Side-chain replacements in a minibinder against a Fibrobacter Panacea domain protein

The starting design is a helical minibinder of 94 residues, modelled with its first, third and fourth helices against an antitoxin SocA-like Panacea domain-containing protein from Fibrobacter. Every structure and every statement about binding here comes from computation, with no experimental measurement behind it.

Target sequence: MSAFKPLFGKEVLLNAALWVATKLPEDQCRLHKIFKILWFADLYHLKKYGRTVTGDTYIAMNNGPVPSVLYDEMKFTPSEGDAFRRFDKGSEKGFVVPLKTVNSDFLSESDIEALSYSFDLYKDKSFDELTRLSHQHAWNSAQKSGMNTSIRIDEILDEIGADCELRKYVKDDILFRQAL

Starting binder sequence: MSELEEIIEGFKKSKTLKELIKYYIEYAKKNKPTPLVARMFGELAAMLSKEENGGKISEKTLKLRKAARNVFFSKFDEELREEILKLAEEILKS

Structure prediction before any mutation:
Amino acid sequence: MSAFKPLFGKEVLLNAALWVATKLPEDQCRLHKIFKILWFADLYHLKKYGRTVTGDTYIAMNNGPVPSVLYDEMKFTPSEGDAFRRFDKGSEKGFVVPLKTVNSDFLSESDIEALSYSFDLYKDKSFDELTRLSHQHAWNSAQKSGMNTSIRIDEILDEIGADCELRKYVKDDILFRQAL
Amino acid sequence: MSELEEIIEGFKKSKTLKELIKYYIEYAKKNKPTPLVARMFGELAAMLSKEENGGKISEKTLKLRKAARNVFFSKFDEELREEILKLAEEILKS
């Protein structure tokens, strides 16, 4: 179980992931592709709107940023009510099956905008291309701190080129949500 | 008092989620709240709904939360502000 709590609750996180997973062809519905599409959607939404879509904490793993709470939700043996099942096909690993339909009542129009932008741009990119594109400042900074280190919000804000006003807004929003 | 200080004061003065939401409604009626306060209404309402409904979020509360999630960093117009306040008041009445 992840030690992290998603900033906007599991419902927002899982429905954002369901939105992506239900639109991918079965043979492309893989952990890695879902995770990278969500990472770039979060960067887009953070830069444009001052918050992420998912609210998850990303871990800098070898193949790029991994949303920690979402990763724990993708189980080989899901419980009743879980949104995803993970499975492998022999040597091909990391397939995902959505077990629920999307409830878009948890997603704003801006969330859908960011998810759509990222999906359209990255859905057809290869594993290696997506990995390379995700190995930017924030990922590199976390990797220098140690294996499987969480990616800090300050480093993400640096990567998107956030100005002082955006930085203050984002950090205040996080502080208030963590106080809840 | 700054908006941040007012938000902290609300937490200090409130014992329940309903009291906290009521505090911020009164603040928002007297002041022009920033996008940050408006977003908080959605989150507080979701917490209240889960507390009252065994962990589930009511349809009325989802409507408020979705409106609050449409609050943009760079844009927060009067129509959206009024909608959020109206929905927040409806949550307290139930």

The binder's first and third helices lie along the end of the target chain, from Tyr169 to Leu180. Its fourth helix crosses a more polar surface that includes the target's Arg51 and Asp105 to Asp111, and the following loop rests by the target's Tyr49. Each mutant is made from, and compared with, the best design so far, called the template.

The first mutant carries N70R, in the binder's fourth helix, where Asn70 hydrogen bonds to the backbone of the target's Glu109. Predicted affinity is much lower. The arginine finds no stable contact, despite the acidic residue nearby. A short amide probably suits this backbone bond better than a long, flexible side chain.

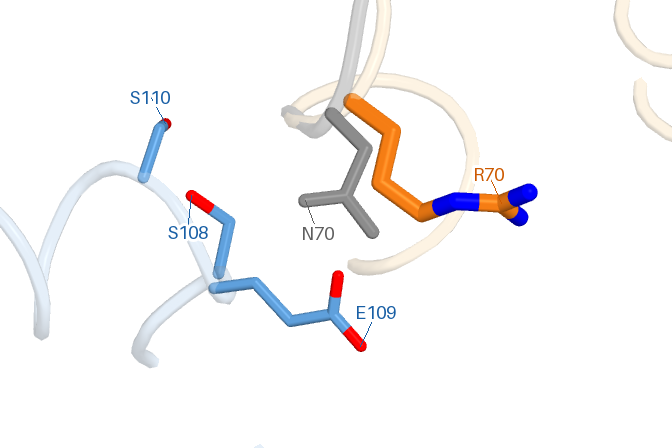
N70R beside the target's Ser108, Glu109 and Ser110, with the old side chain in gray, the new one in orange and target residues in blue. Dashes in these pictures mark polar contacts in a single prediction; the text counts only contacts that most of the models share.

E43H and R69Q come together. The binder's Glu43 forms a salt bridge with the target's Arg177. Its Arg69 packs against the target's Phe8, Val12 and Arg51, hydrogen bonds to Arg51 and the Val53 backbone, and pairs with Asp111. This mutant is expected to reduce affinity sharply. His43 lies against the target's Leu180, while Gln69 keeps only the bond from its backbone to Arg51. Both salt bridges are gone, so the cost cannot be assigned to either replacement.

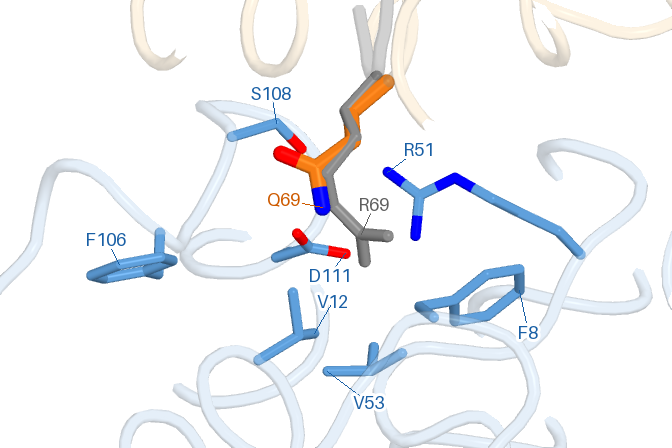
R69Q among the target's Phe8, Val12, Arg51, Val53 and Asp111.

R69D alone reverses the charge of the same binder arginine, the partner of the target's Asp111. Predicted affinity falls. Asp69 touches the target's Ser108 and sits near the like charge of Asp111. The binder shifts, and its Arg65 loses a hydrogen bond to the target's Phe8 backbone. The site appears to need both the reach and the positive charge of arginine.

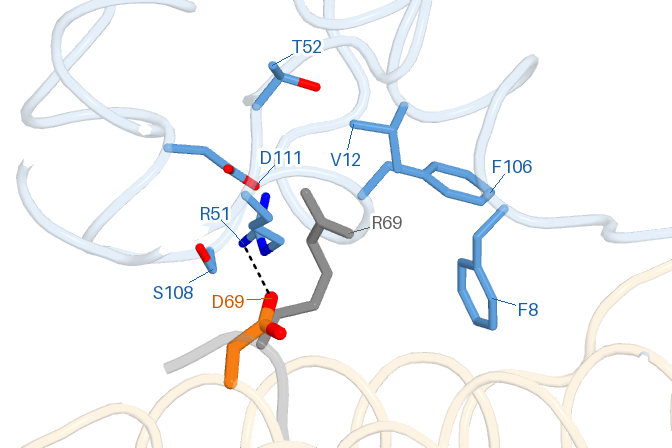
R69D near the target's Arg51, Ser108 and Asp111.

F73M alters the binder loop, where Phe73 packs against the target's Tyr49, Glu165, Leu166 and Tyr169 and shares a backbone hydrogen bond with Tyr49. Predicted affinity is essentially unchanged, and the template stays. Methionine gives up Tyr49 but holds the other three, suggesting that a long nonpolar side chain can stand in for the ring.

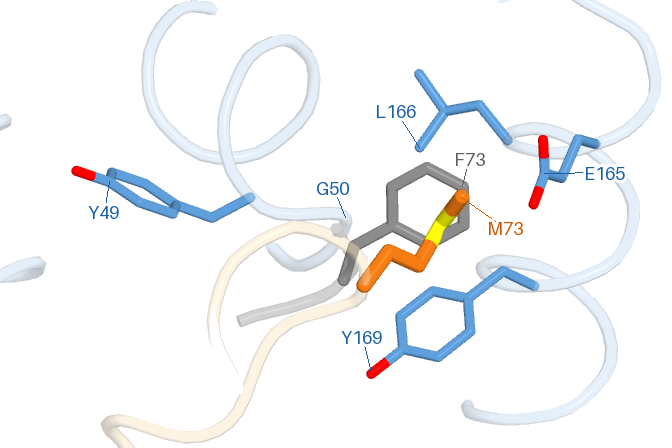
F73M against the target's Tyr49, Glu165, Leu166 and Tyr169.

The next mutant combines R39W and L62Y. The binder's Arg39 packs against the target's Arg51 and Tyr169, hydrogen bonding to the latter, and its Leu62 rests on the target's Asp105 and Phe106. Together the replacements are expected to reduce affinity. Trp39 contacts the target's Arg177 and Leu180 instead, Tyr62 keeps only Phe106, and the binder's Glu43 loses its salt bridge. Either ring may be a poor fit.

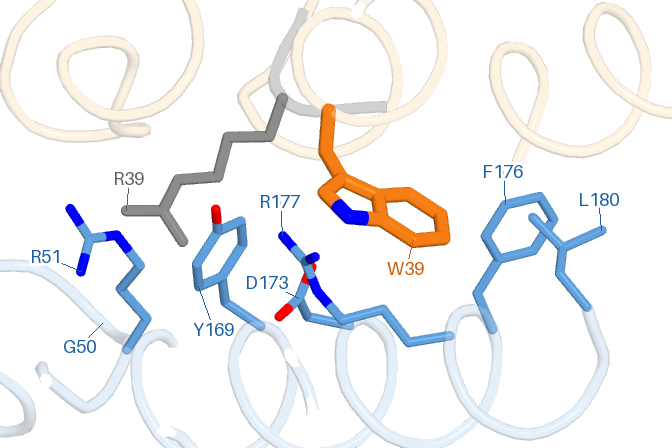
R39W with the target's Arg51, Tyr169, Arg177 and Leu180.

P35A replaces a proline in the binder's third helix that packs against the target's Tyr169. The mutant has lower predicted affinity. Alanine still touches that tyrosine, but the binder's Arg39 no longer packs on it, and its Glu43 parts from the target's Arg177. Proline restricts the backbone, so it may help position this helix.

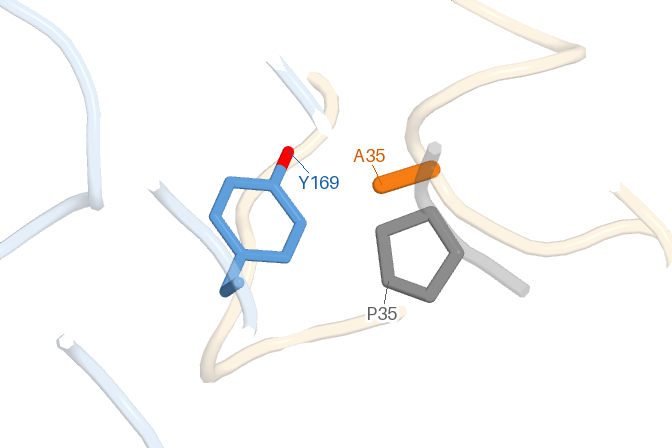
P35A next to the target's Tyr169.

L36F is paired with I57T. The binder's Leu36 lies among the target's Tyr169, Asp172, Asp173 and Phe176, while Ile57, in a binder loop, only grazes the target's Glu11 and Phe106. Predicted affinity drops. Phe36 loses Tyr169, Thr57 has no lasting contact, and the binder's Phe73 loses its backbone bond. Leucine may fit between the target's rings better, though the threonine could also be responsible.

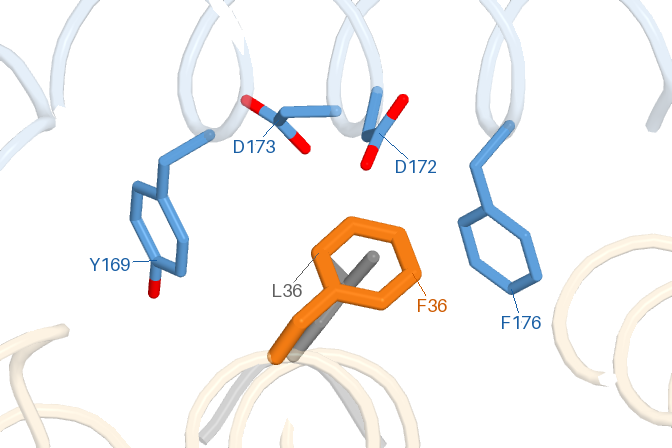
L36F among the target's Tyr169, Asp172, Asp173 and Phe176.

R69D returns alongside F73L, changing the binder arginine that pairs with the target's Asp111 and the ring that spans the target's Tyr49, Glu165, Leu166 and Tyr169. The combination is expected to reduce affinity. Asp69 now forms a salt bridge with the target's Arg51 but remains near Asp111, and the binder again shifts. Leu73 retains only Glu165 and Tyr169. The new bridge apparently cannot make up for these losses, and since R69D alone also lowers predicted affinity, the leucine's effect is unclear.

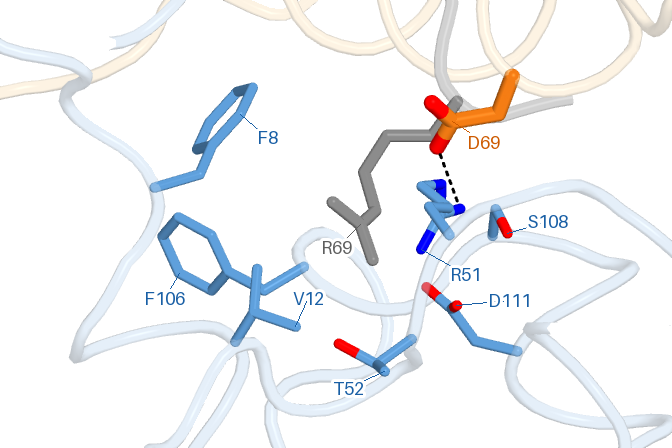
R69D, from the mutant that also carries F73L, with the target's Arg51, Ser108 and Asp111.

L62Y now appears by itself, at the binder leucine that covers the target's Asp105 and Phe106. Predicted affinity is lower. Tyrosine merely brushes Phe106, probably because its long, rigid ring cannot settle where leucine does. This replacement could therefore account for the earlier result with R39W, leaving the tryptophan's own effect unknown.

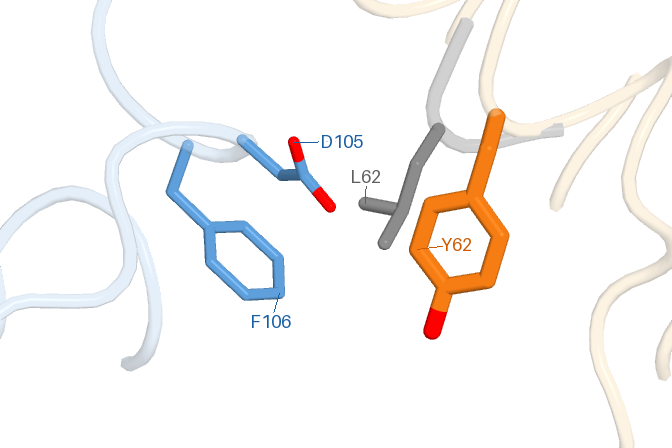
L62Y beside the target's Asp105 and Phe106.

M40V comes with V71I. Met40, in the binder's third helix, packs against the target's Phe176, whereas Val71, in the loop after the fourth helix, has no consistent target contact. Predicted affinity is much higher, and this mutant becomes the template. Val40 still touches Phe176, and Ile71 stays off the target. Elsewhere, the binder's Ile8, Lys12 and Glu43 gain the target's Phe176, Leu180 and Phe8, respectively, while its Phe11, Pro35 and Glu43 each lose a packing contact. The helices may be seated better, but the contacts do not clearly explain the gain or show which replacement causes it.

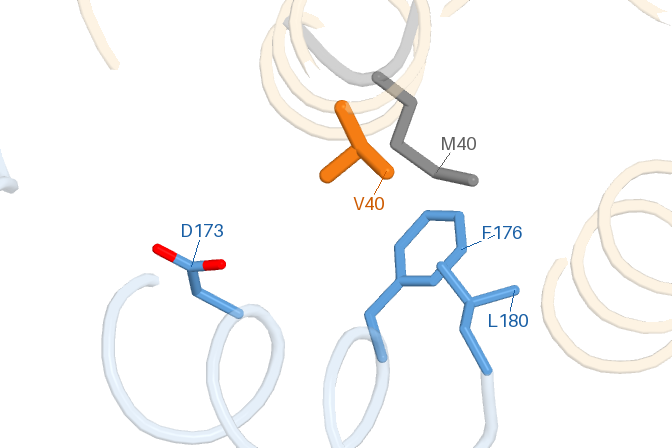
M40V near the target's Asp173, Phe176 and Leu180.

On this template, L44F enlarges a third-helix leucine that packs against the target's Leu180. It is expected to enhance affinity and is carried forward. Phe44 keeps Leu180 and also reaches the target's Phe8, while the binder's Phe11 takes over from Lys12 against Leu180. The larger ring probably buries more of this nonpolar surface.

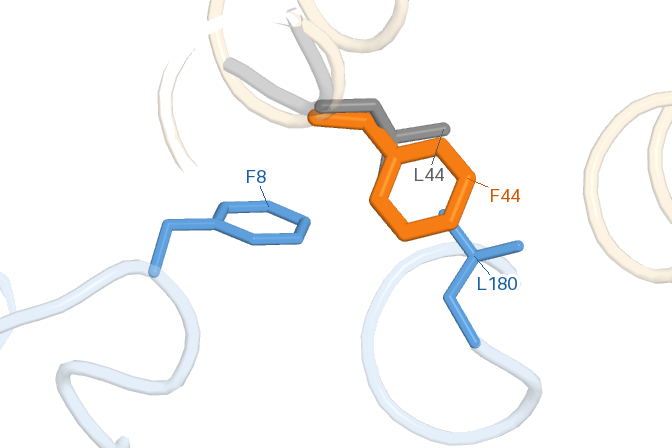
L44F with the target's Phe8 and Leu180.

V40M restores methionine where the binder's Val40 touches the target's Phe176. Predicted affinity rises, giving a new template that retains V71I and L44F. Met40 now extends across the target's Phe176, Arg177 and Leu180, and the binder's Phe44 trades the target's Phe8 for Phe176 and Ala179. The flexible methionine seems to pack well beside the new ring. Valine is thus unnecessary in this setting, even though it arrived in a favorable pair.

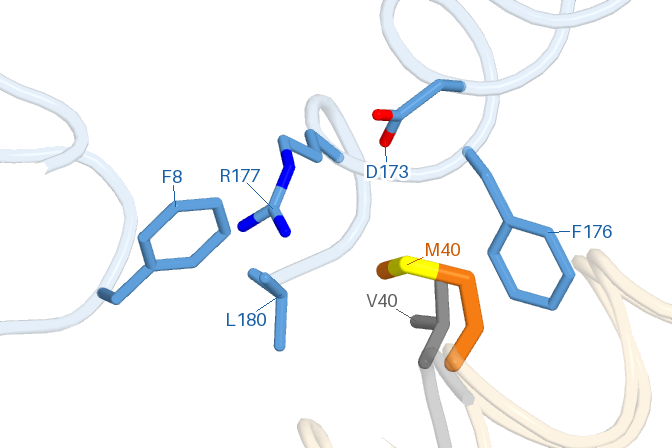
V40M by the target's Phe176, Arg177 and Leu180.

L62P and R65Q both alter the binder's fourth helix. Leu62 sits on the target's Asp105 and Phe106, and Arg65 packs against the target's Phe8 and hydrogen bonds to its backbone. The mutant is expected to reduce affinity greatly. Pro62 makes only glancing contact with Asp105, and Gln65 keeps the packing but loses the bond. Proline may also distort the helix, although the two effects cannot be separated.

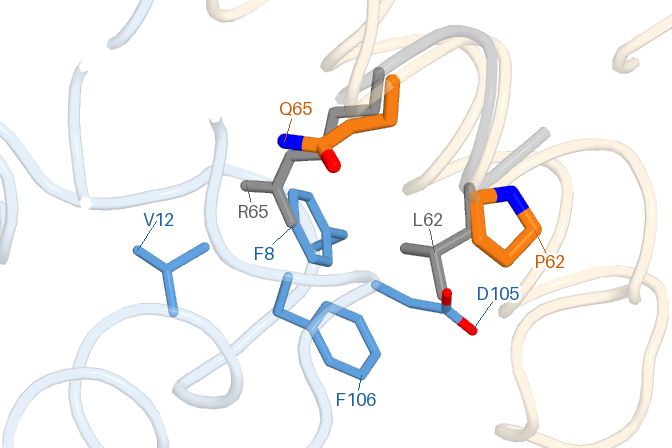
L62P and R65Q with the target's Phe8, Val12, Asp105 and Phe106.

F73T replaces the binder ring that, in this template, contacts the target's Lys48, Tyr49, Gly50, Glu165, Leu166 and Tyr169. Predicted affinity goes down. Threonine reaches only Tyr169, and the binder's neighboring Phe72 loses the target's Lys48. Given that methionine is tolerated in the starting design, size and nonpolar surface seem to matter more here than aromaticity.

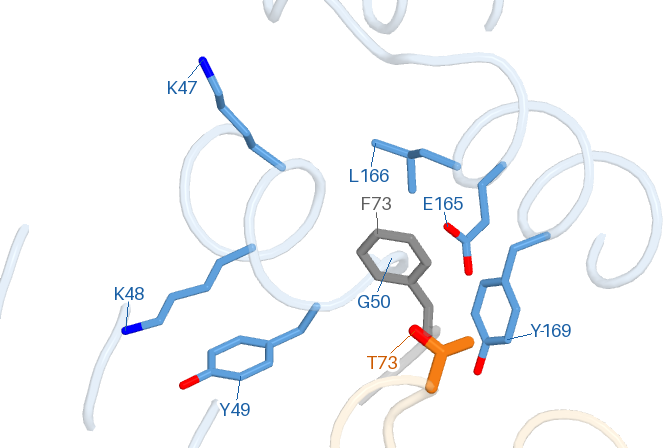
F73T near the target's Lys48, Tyr49, Glu165, Leu166 and Tyr169.

L62E puts a negative charge where the binder's Leu62 meets the target's Asp105 and Phe106. It is expected to reduce affinity. Glutamate scarcely touches Phe106, and the binder's Arg65 loses its hold on the target's Phe8. Salt bridges appear from the binder's Glu43 and Lys66 to the target's Arg177 and Asp105, but do not compensate. As with tyrosine, the loss of leucine's close packing is the likely cause.

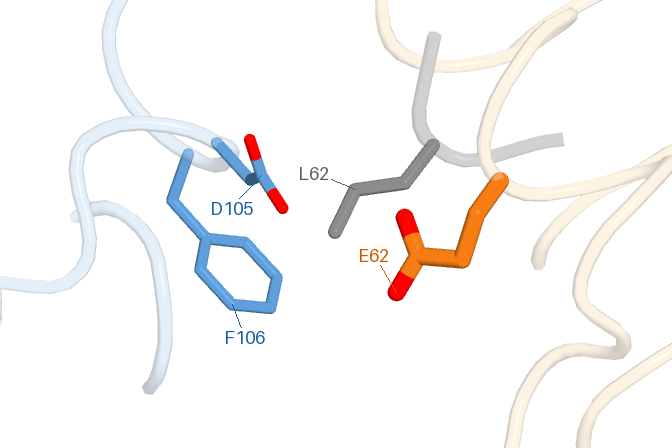
L62E beside the target's Asp105 and Phe106.

V37A shortens a valine in the binder's third helix that just skims the target's Phe176. Predicted affinity stays about level, and the replacement is not kept. Alanine makes no persistent target contact, and a few contacts elsewhere rearrange. The position is probably too peripheral for this trimming to matter.

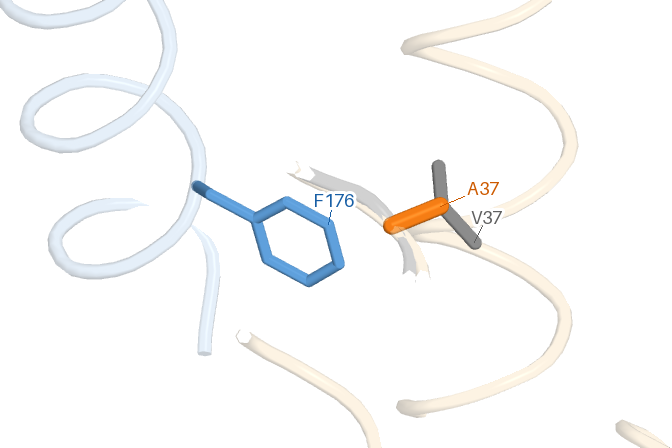
V37A near the target's Phe176.

The best design overall is the template obtained with V40M. It differs from the start only by L44F and V71I, has much higher predicted affinity, and its interface is modelled with confidence.

Final binder sequence: MSELEEIIEGFKKSKTLKELIKYYIEYAKKNKPTPLVARMFGEFAAMLSKEENGGKISEKTLKLRKAARNIFFSKFDEELREEILKLAEEILKS

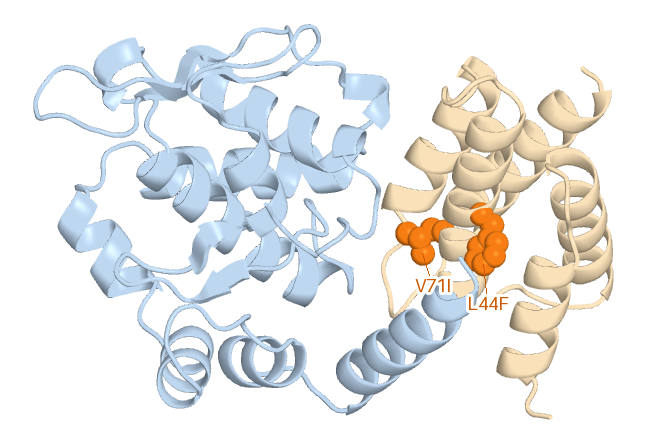
The final complex, with the target in pale blue, the binder in pale orange and the side chains that differ from the start as orange spheres.

The predictions favor a binder that covers the target's Phe176, Ala179 and Leu180 with nonpolar side chains: phenylalanine at binder position 44 and methionine beside it at 40, supported by Leu36 and the first helix. Near the target's Tyr169, they favor proline over alanine at binder position 35 and a large nonpolar residue, phenylalanine or methionine, at 73. Ile71 belongs to the best design, but its role remains unexplained.

Along the binder's fourth helix, the predictions favor Leu62 on the target's Asp105 and Phe106, Arg69 reaching the target's Asp111 and Val53 backbone, and Asn70 bonding to the target's backbone at Glu109 and Ser110. The binder's Arg39 and Arg65 also supply hydrogen bonds, though neither is replaced alone. The replacements to avoid, on these predictions, are tyrosine or glutamate at binder position 62, aspartate at 69, arginine at 70 and threonine at 73, along with trades that gain a salt bridge at the expense of close packing.